# Minibinder variants against a Microcoleus Uma2 family endonuclease

The surface covered by this binder was mostly loop, with a few helix and strand residues, on a Uma2 family endonuclease from an unclassified Microcoleus. The 90-residue minibinder met it mainly through its first helix, with some contact from its second. All structures were computed, and the effect of each edit was inferred from those predictions rather than measured.

Target sequence: MKIQGTDYATAIVLIQKLLEKLLGDEVLVRVELPIQLGDAQAKPSIAVVMPDALRYTDRHPIASEIYLLIEIVDGTLQNDCETQGDIYAASQIDDFWVLDIHQRQLHVFREPSDDGYRSQMILSEDSTVALSAFSKCTFCVREMLQAVAAL

Starting binder: MTEKELARRHKREHVRDQKPFLRELYREANAEFERRLEALAREQGIPPEEVSEEAKRALHKEVFAEPFRRIARFDRAYARRFERELRRLR

This is the structural model for those sequences.
């Protein structure tokens, strides 16, 4: 489970294209690139950030520049995501998603605090979702999973 | 209120207020950068994507100098506010 298979890689590409089409020039979508959280760095599967004209060539995005972090998992990494979620919540990142491509569920964490996120929703692929920063730009969770066969 | 609680509240409020400030600032600065990049490309007779990376970095530095100073001032104002509230707890 440490080697990321074609389902993960394809989900990354699909989600990047989806979010870029949906949000356009309002955001920059970064794939497996660092973010700067105080003195620490993280490398989420996807970060949706405020656009910079040179695409962050000389710095990494900070928490105030981040709209959404997404981690993509195959069901074996959820404990690692809880630890990562606590770090993101302590950094005041408003919107953190974990996409489980095997169970075809989206975990949405919101309301960050120093003790973790105070809100968690589990959405089926039939549910709609939007980023909290772009609440009118809704899409169906299934669109994040089109590259992975339902089972 | 403890110092930890004050620091947590201050960080939360700083991030909350900084987000809309940065969003508008980047929108304005990116639009200006794009306008000036297009003008530079026209002067050189090339498409904007063919302007050298050195020229783009120089332009970005020029366009973003004042925006980055505004960000620094914004953050210093929050730091001073935190220091004042911390002294009141003593």
């Amino acid at each position: 489970m440490k080697i990321q298979g074609t389902d993960y890689a394809t989900a990354i590409v699909l989600i990047q294209k989806l979010l870029e089409k949906l949000l356009g020039d309002e955001v920059l979508v970064r794939v497996e690139l660092p973010i700067q959280l105080g003195d620490a760095q993280a490398k989420p599967s996807i970060a949706v950030v405020m656009p910079d004209a040179l695409r962050y060539t000389d710095r990494h995005p900070i928490a105030s520049e981040i709209y959404l972090l997404i981690e993509i998992v195959d069901g074996t990494l959820q404990n690692d995501c809880e630890t990562q979620g606590d770090i993101y919540a302590a950094s005041q990142i408003d919107d953190f998603w974990v996409l489980d491509i095997h169970q075809r569920q989206l975990h949405v964490f919101r309301e960050p605090s120093d003790d973790g996120y105070r809100s968690q929703m589990i959405l089926s692929e039939d549910s709609t979702v939007a980023l909290s920063a772009f609440s009118k730009c809704t899409f169906c969770v299934r669109e994040m999973l089109q590259a992975v066969a339902a089972l | 209120m403890t110092e930890k609680e004050l620091a947590r509240r201050h960080k939360r409020e700083h991030v909350r207020d900084q987000k809309p400030f940065l969003r508008e600032l980047y929108r304005e600065a990116n639009a200006e950068f794009e306008r000036r990049l297009e003008a530079l490309a026209r002067e050189q007779g090339i498409p904007p994507e063919e302007v050298s990376e050195e020229a783009k970095r120089a332009l970005h530095k020029e366009v973003f100098a004042e925006p980055f100073r505004r960000i620094a001032r914004f953050d210093r104002a929050y730091a001073r506010r935190f220091e004042r509230e911390l002294r009141r707890l003593r």

Each variant was made from, and compared with, the best design up to that point, called the working design.

1. Q18E was predicted to make the binder far superior to the starting design. In the first helix, Gln18 had rested against target Ser64 and hydrogen-bonded to it, and Glu18 did the same. A carboxylate may accept that bond more strongly than an amide, although the unchanged contacts did not explain so large a gain. This variant became the working design.

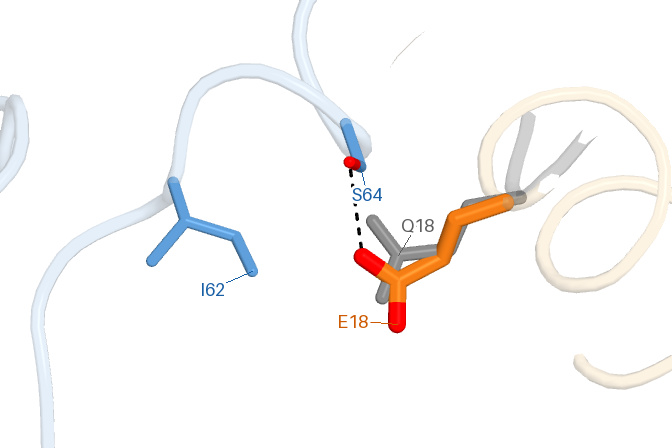
Q18E, with the old side chain in gray, the new one in orange, and target Ile62 and Ser64 in blue. These views use one predicted model apiece and draw its polar contacts as dashes; the text follows the consensus of the predictions, so the two can differ.

2. Carrying K11F, the binder was expected to be much weaker than the working design. Lys11, in the first helix, had only grazed target Ala90 and Ser91. With phenylalanine there, the binder could not be placed reliably on the target, a result those light contacts did not account for. The edit was set aside.

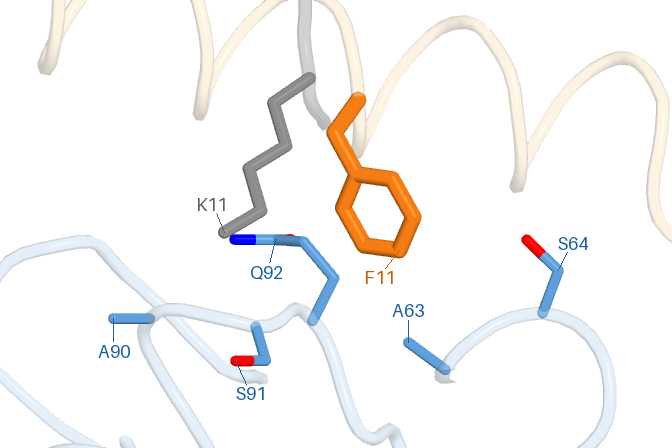
K11F, shown with target Ala63, Ser64, Ala90, Ser91 and Gln92.

3. Variant R23A showed a large loss in predicted affinity. From the first helix, Arg23 had lain against target Met50, Tyr67 and Phe134, hydrogen-bonding to Tyr67 and the Ala133 backbone. Alanine, presumably too short to fill that space and lacking a polar tip, merely brushed target Arg110. A salt bridge from binder Arg27 to target Glu26 also disappeared. Arg23 stayed.

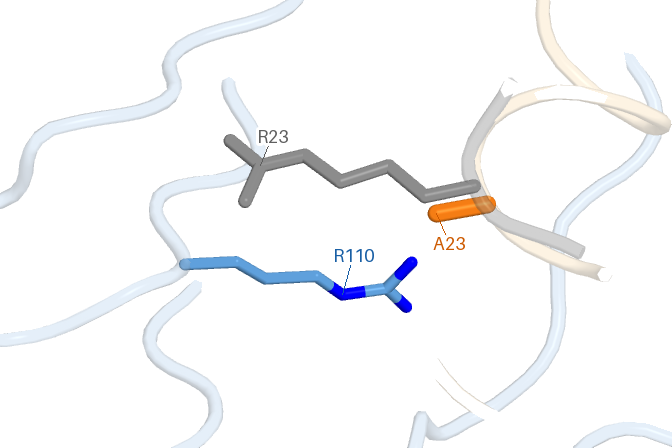
R23A, shown with target Arg110.

4. For Y26G, the computed verdict was a severely impaired binder. Tyr26, in the first helix, had packed against target Met50 and Glu65 and hydrogen-bonded to Arg59 and Glu65. The glycine variant had no dependable placement. Glycine removes the whole side chain and tends to destabilize helices, and either effect could have contributed. Tyr26 was kept.

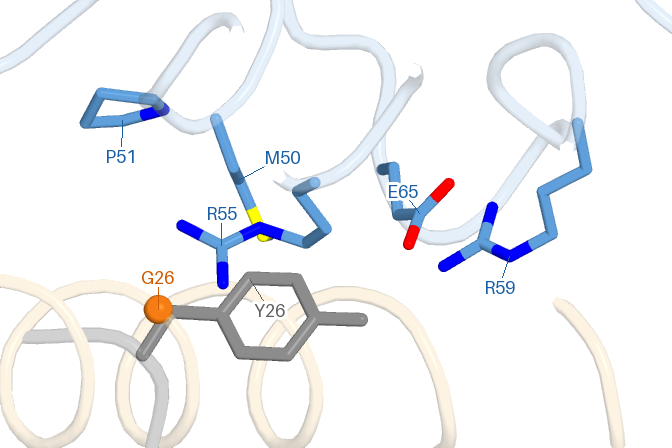
Y26G among target Met50, Pro51, Arg55, Arg59 and Glu65.

5. In modelled binding, F68D made the binder superior to the working design. Phe68, in the second helix, had made no consistent contact with the target, whereas Asp68 formed a salt bridge with target Arg55. Binder Tyr26 gained a hydrogen bond to the same arginine, and binder Arg12 paired with target Asp114, while binder Arg27 lost its bridge to target Glu26. Supplying an opposite charge for Arg55 probably helped, and the edit was carried forward.

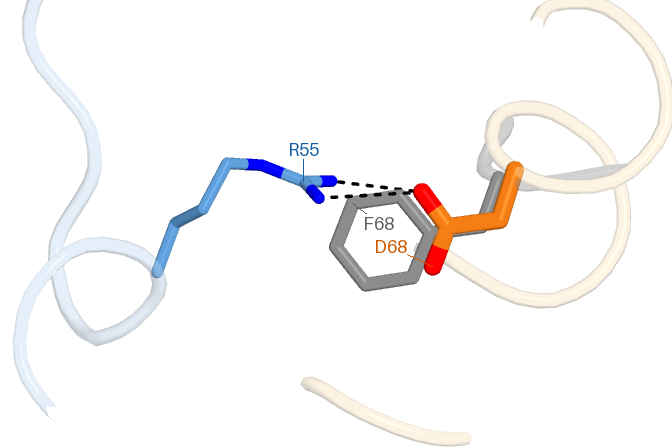
F68D beside target Arg55.

6. With Y26F, the binder was predicted to be weaker than the working design. The ring still sat against target Met50, Arg55 and Glu65, but removing the hydroxyl ended the hydrogen bonds to Arg55, Arg59 and Glu65. The loss was milder than with glycine, suggesting that both the ring and its hydroxyl contributed. The tyrosine remained.

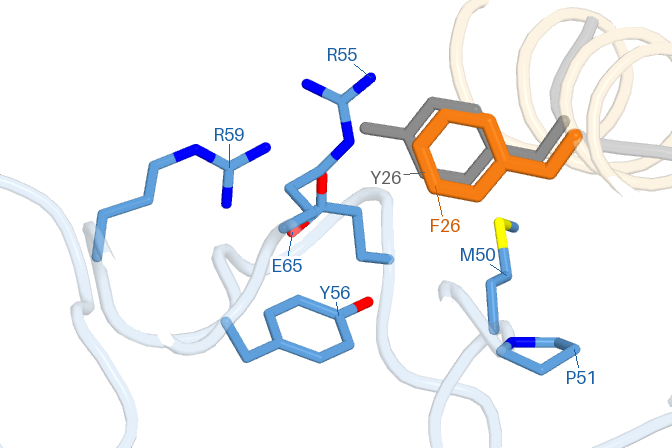
Y26F with nearby target residues, including Met50, Arg55, Arg59 and Glu65.

7. Variant L22K brought a steep drop in computed affinity. Leu22, in the first helix, had nestled against target Met50 and Ser64. Lysine kept the Met50 contact, hydrogen-bonded to Ser64 and formed a salt bridge with target Glu65, and binder Asn30 gained a bond to the target Ala53 backbone. However, binder Glu18, Arg23 and Tyr26 lost their hydrogen bonds to target Ser64, Ala133 and Arg55, respectively. Partly burying a charge and disturbing these neighbours likely cost more than the new bonds returned. Leu22 was retained.

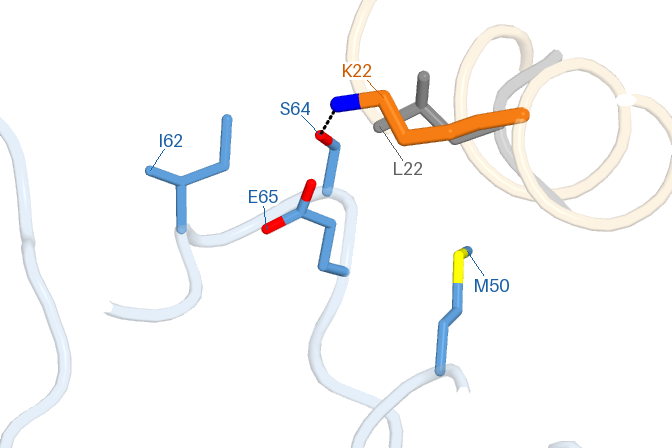
L22K, shown with target Met50, Ile62, Ser64 and Glu65.

8. The prediction for K19V was a badly impaired binder. Lys19, in the first helix, had touched target Ser64, hydrogen-bonded to the Gln92 backbone and formed a salt bridge with Asp94. No reliable bound arrangement emerged with valine, probably because a short, uncharged side chain could not serve those polar partners. The edit was dropped.

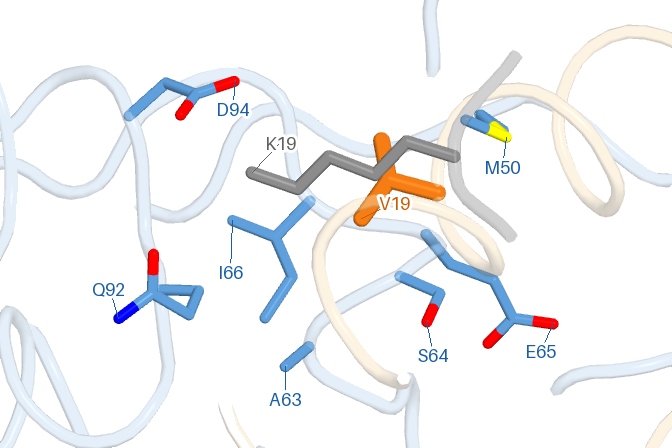
K19V with surrounding target residues, including Ser64, Gln92 and Asp94.

9. H60S left the binder inferior to the working design in predicted binding. His60, in the second helix, had leaned on target Asp52 and Leu54 and hydrogen-bonded to Asp52. Serine bonded to the target Ala53 backbone instead, as did binder Asn30, and binder Tyr26 came against target Asp52. These additions apparently did not make up for the histidine ring, so His60 stayed.

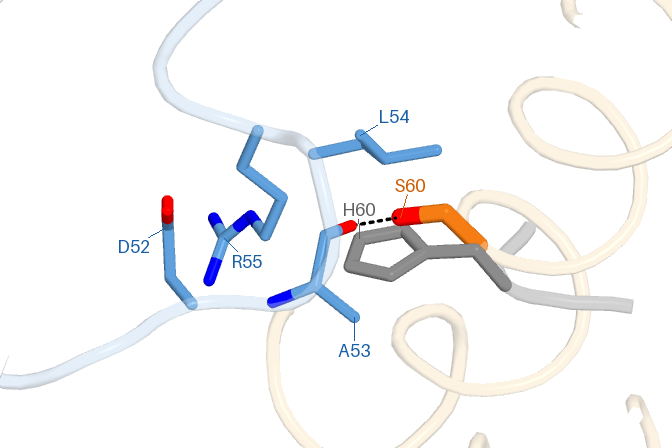
H60S beside target Asp52, Ala53, Leu54 and Arg55.

10. Carrying K11F/K56L, the binder was expected to be stronger than the working design. Where Lys11 had skimmed target Ala90 and Ser91, Phe11 settled against Gly38 and Ser91. Binder position 56, in the second helix, only grazed target Leu54 before and after. Binder Arg12 gained packing with target Ala90 and Ser113, and binder Arg16 with target Gln92, while binder Arg8 lost its salt bridge to target Asp114. The exposed backbone at a glycine can suit a flat ring, but K11F alone had fared poorly before Asp68 was present, so neither edit could take sole credit. Both were carried forward.

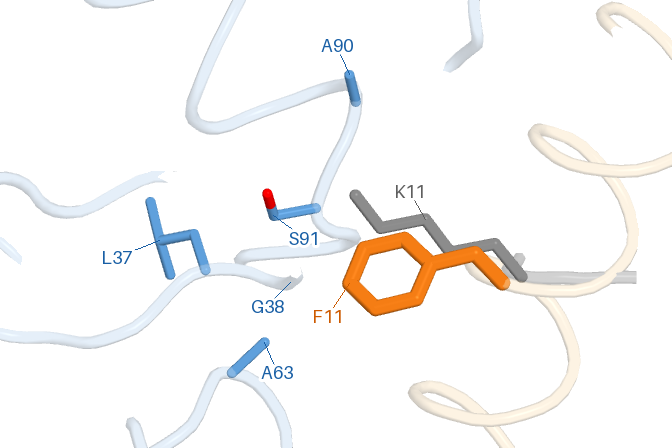
K11F, shown with target Leu37, Gly38, Ala63, Ala90 and Ser91.

11. Variant R23I suffered a large loss in modelled affinity. Arg23 had still been engaging target Met50, Tyr67, Ala133 and Phe134, and with isoleucine the binder's position became uncertain. Together with the alanine result, this suggested that a nonpolar side chain was not enough, and that reach and hydrogen bonding mattered. Arg23 was kept.

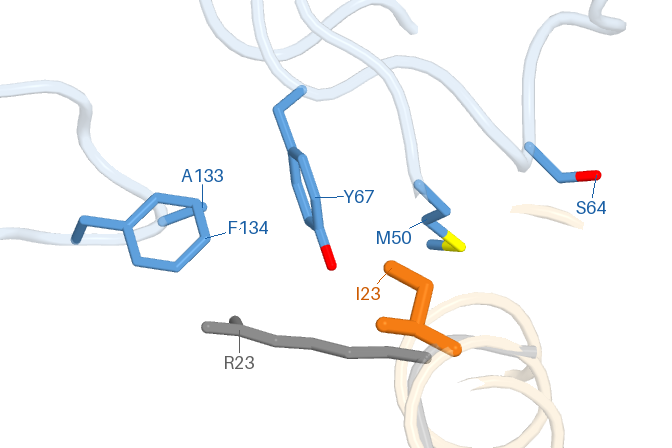
R23I among target Met50, Ser64, Tyr67, Ala133 and Phe134.

12. For R57M, the computed verdict was a roughly equivalent binder. Arg57, in the second helix, had contacted target Leu54 and formed a salt bridge with Asp58, whereas methionine lay against Thr57. Among other shifts, binder His60 and Phe64 gained packing with target Arg55, and binder Phe33 left target Ala53. The salt bridge seemed dispensable, or its loss was offset. The working design was unchanged.

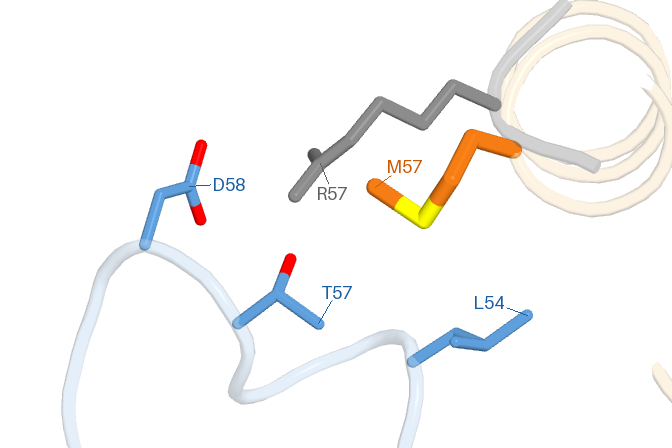
R57M beside target Leu54, Thr57 and Asp58.

13. F11K/R23E was predicted to make the binder inferior to the working design. Lys11 gave up the ring's packing for light contact with target Ala90 and Ser91, and binder Arg12 no longer lay against target Ala90, Ser113 or Asp114. Glu23 lost target Ala133 and Phe134 but kept its contact with Met50 and Tyr67, including the Tyr67 hydrogen bond. That may be why the decline was milder than with alanine or isoleucine, although the two edits could not be separated. Neither was adopted.

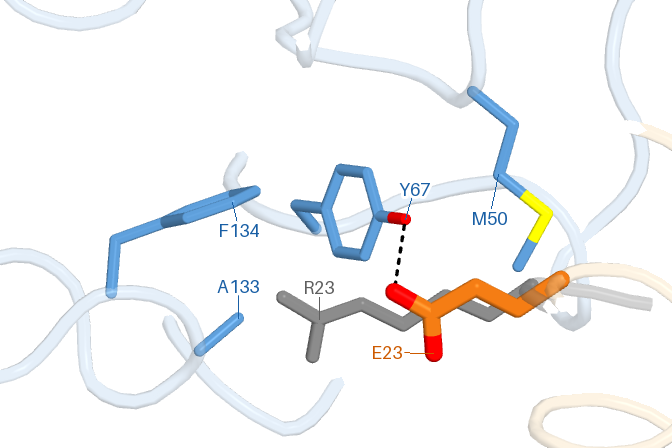
R23E, shown with target Met50, Tyr67, Ala133 and Phe134.

14. With F33V/F64W, the binder was expected to bind about as well as the working design. In the first helix, Val33 lacked the contact Phe33 had made with target Ala53. In the second, Trp64 packed against target Arg55, where Phe64 had only brushed Asp52 and Arg55. Several neighbouring contacts also shifted. A loss and a gain may have cancelled, or both may have been minor. The pair was not kept.

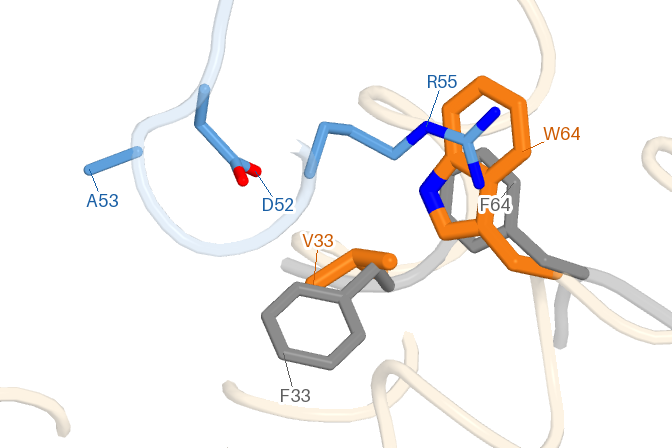
F33V/F64W, shown with target Asp52, Ala53 and Arg55.

15. Variant F64L showed a loss in predicted affinity. Like the phenylalanine, leucine made only glancing contact with target Asp52 and Arg55, so the local contacts offered no explanation. Farther away, binder Arg12 lost packing with target Ala90 and Ser113, and binder Arg16 with target Gln92. An aromatic residue here may help position the binder's helices. Phe64 remained.

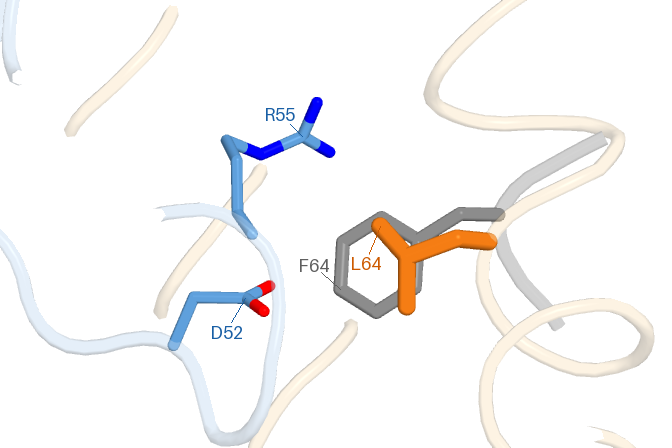
F64L beside target Asp52 and Arg55.

16. The prediction for F11A was a greatly impaired binder. Alanine made no lasting contact where Phe11 had covered target Gly38 and Ser91, and the binder shifted on the target. Binder Arg12 came away from target Ala90, and binder Val15 from target Ala63 and Gln92, while binder Glu5 approached the like-charged target Asp115. In this design, the ring appeared to hold that end of the first helix in place. Phe11 stayed.

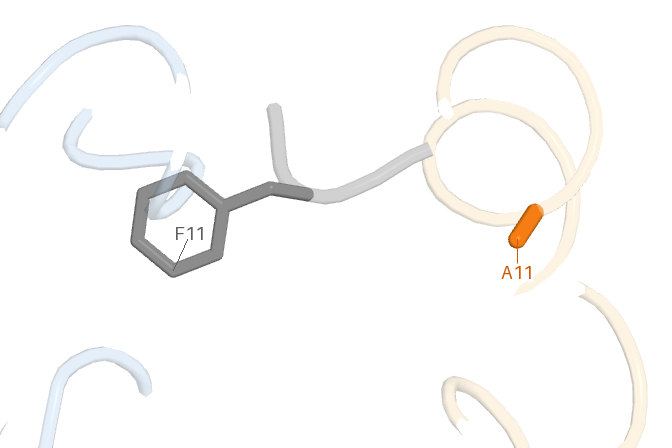
Close-up of the binder's F11A edit.

17. In modelled binding, F11A/E18Y made the binder far inferior to the working design. Ala11 again had no stable partner, and binder Arg12 and Val15 again lost packing. Tyr18 still touched target Ser64 but lacked the hydrogen bond Glu18 had made. Since F11A alone had caused a large loss, the effect of E18Y remained unclear. Both edits were dropped.

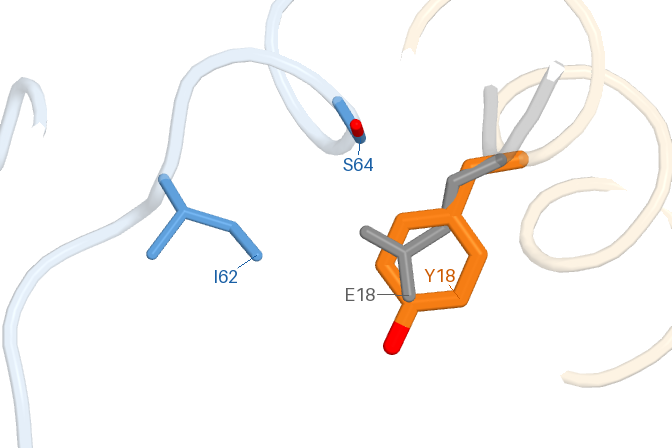
E18Y beside target Ile62 and Ser64.

The best design overall was variant 10, which carried K11F/Q18E/K56L/F68D relative to the start. It was predicted to bind far better than the starting design, with a confidently modelled interface.

Final binder: MTEKELARRHFREHVRDEKPFLRELYREANAEFERRLEALAREQGIPPEEVSEEALRALHKEVFAEPDRRIARFDRAYARRFERELRRLR

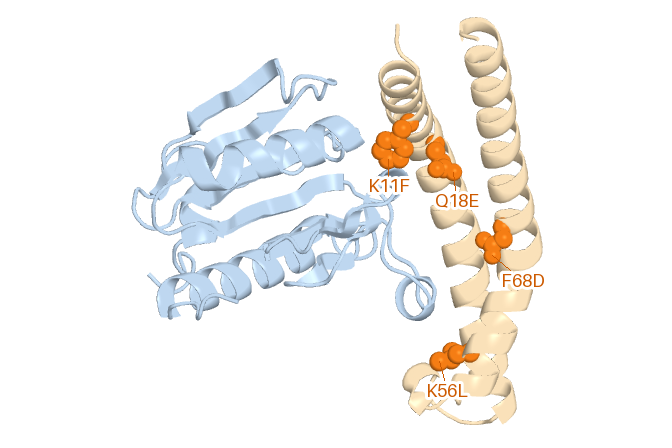
The final complex, with the target in pale blue, the binder in pale orange and the side chains that differ from the start as orange spheres.

The predictions favored an interface carried by the binder's first helix. Its preferred polar residues were glutamate at 18 for target Ser64, lysine at 19 for target Gln92 and Asp94, and arginine at 23 for target Tyr67 and Ala133. Over target Met50, they favored nonpolar leucine at 22 and tyrosine at 26, with its hydroxyl bonding to target Arg55 and Glu65. Phenylalanine at 11 suited target Gly38 and Ser91, but was favored only in a binder that also had Leu56 and Asp68.

On the second helix, the predictions favored histidine at 60 for target Asp52, an aromatic residue at 64 and aspartate at 68 for target Arg55. Binder position 57 tolerated methionine, and 33 tolerated valine alongside Trp64. The changes to avoid were small or nonpolar replacements at 19, 23 and 26, a positive charge at 22, and removal of the ring at 11 once it was seated.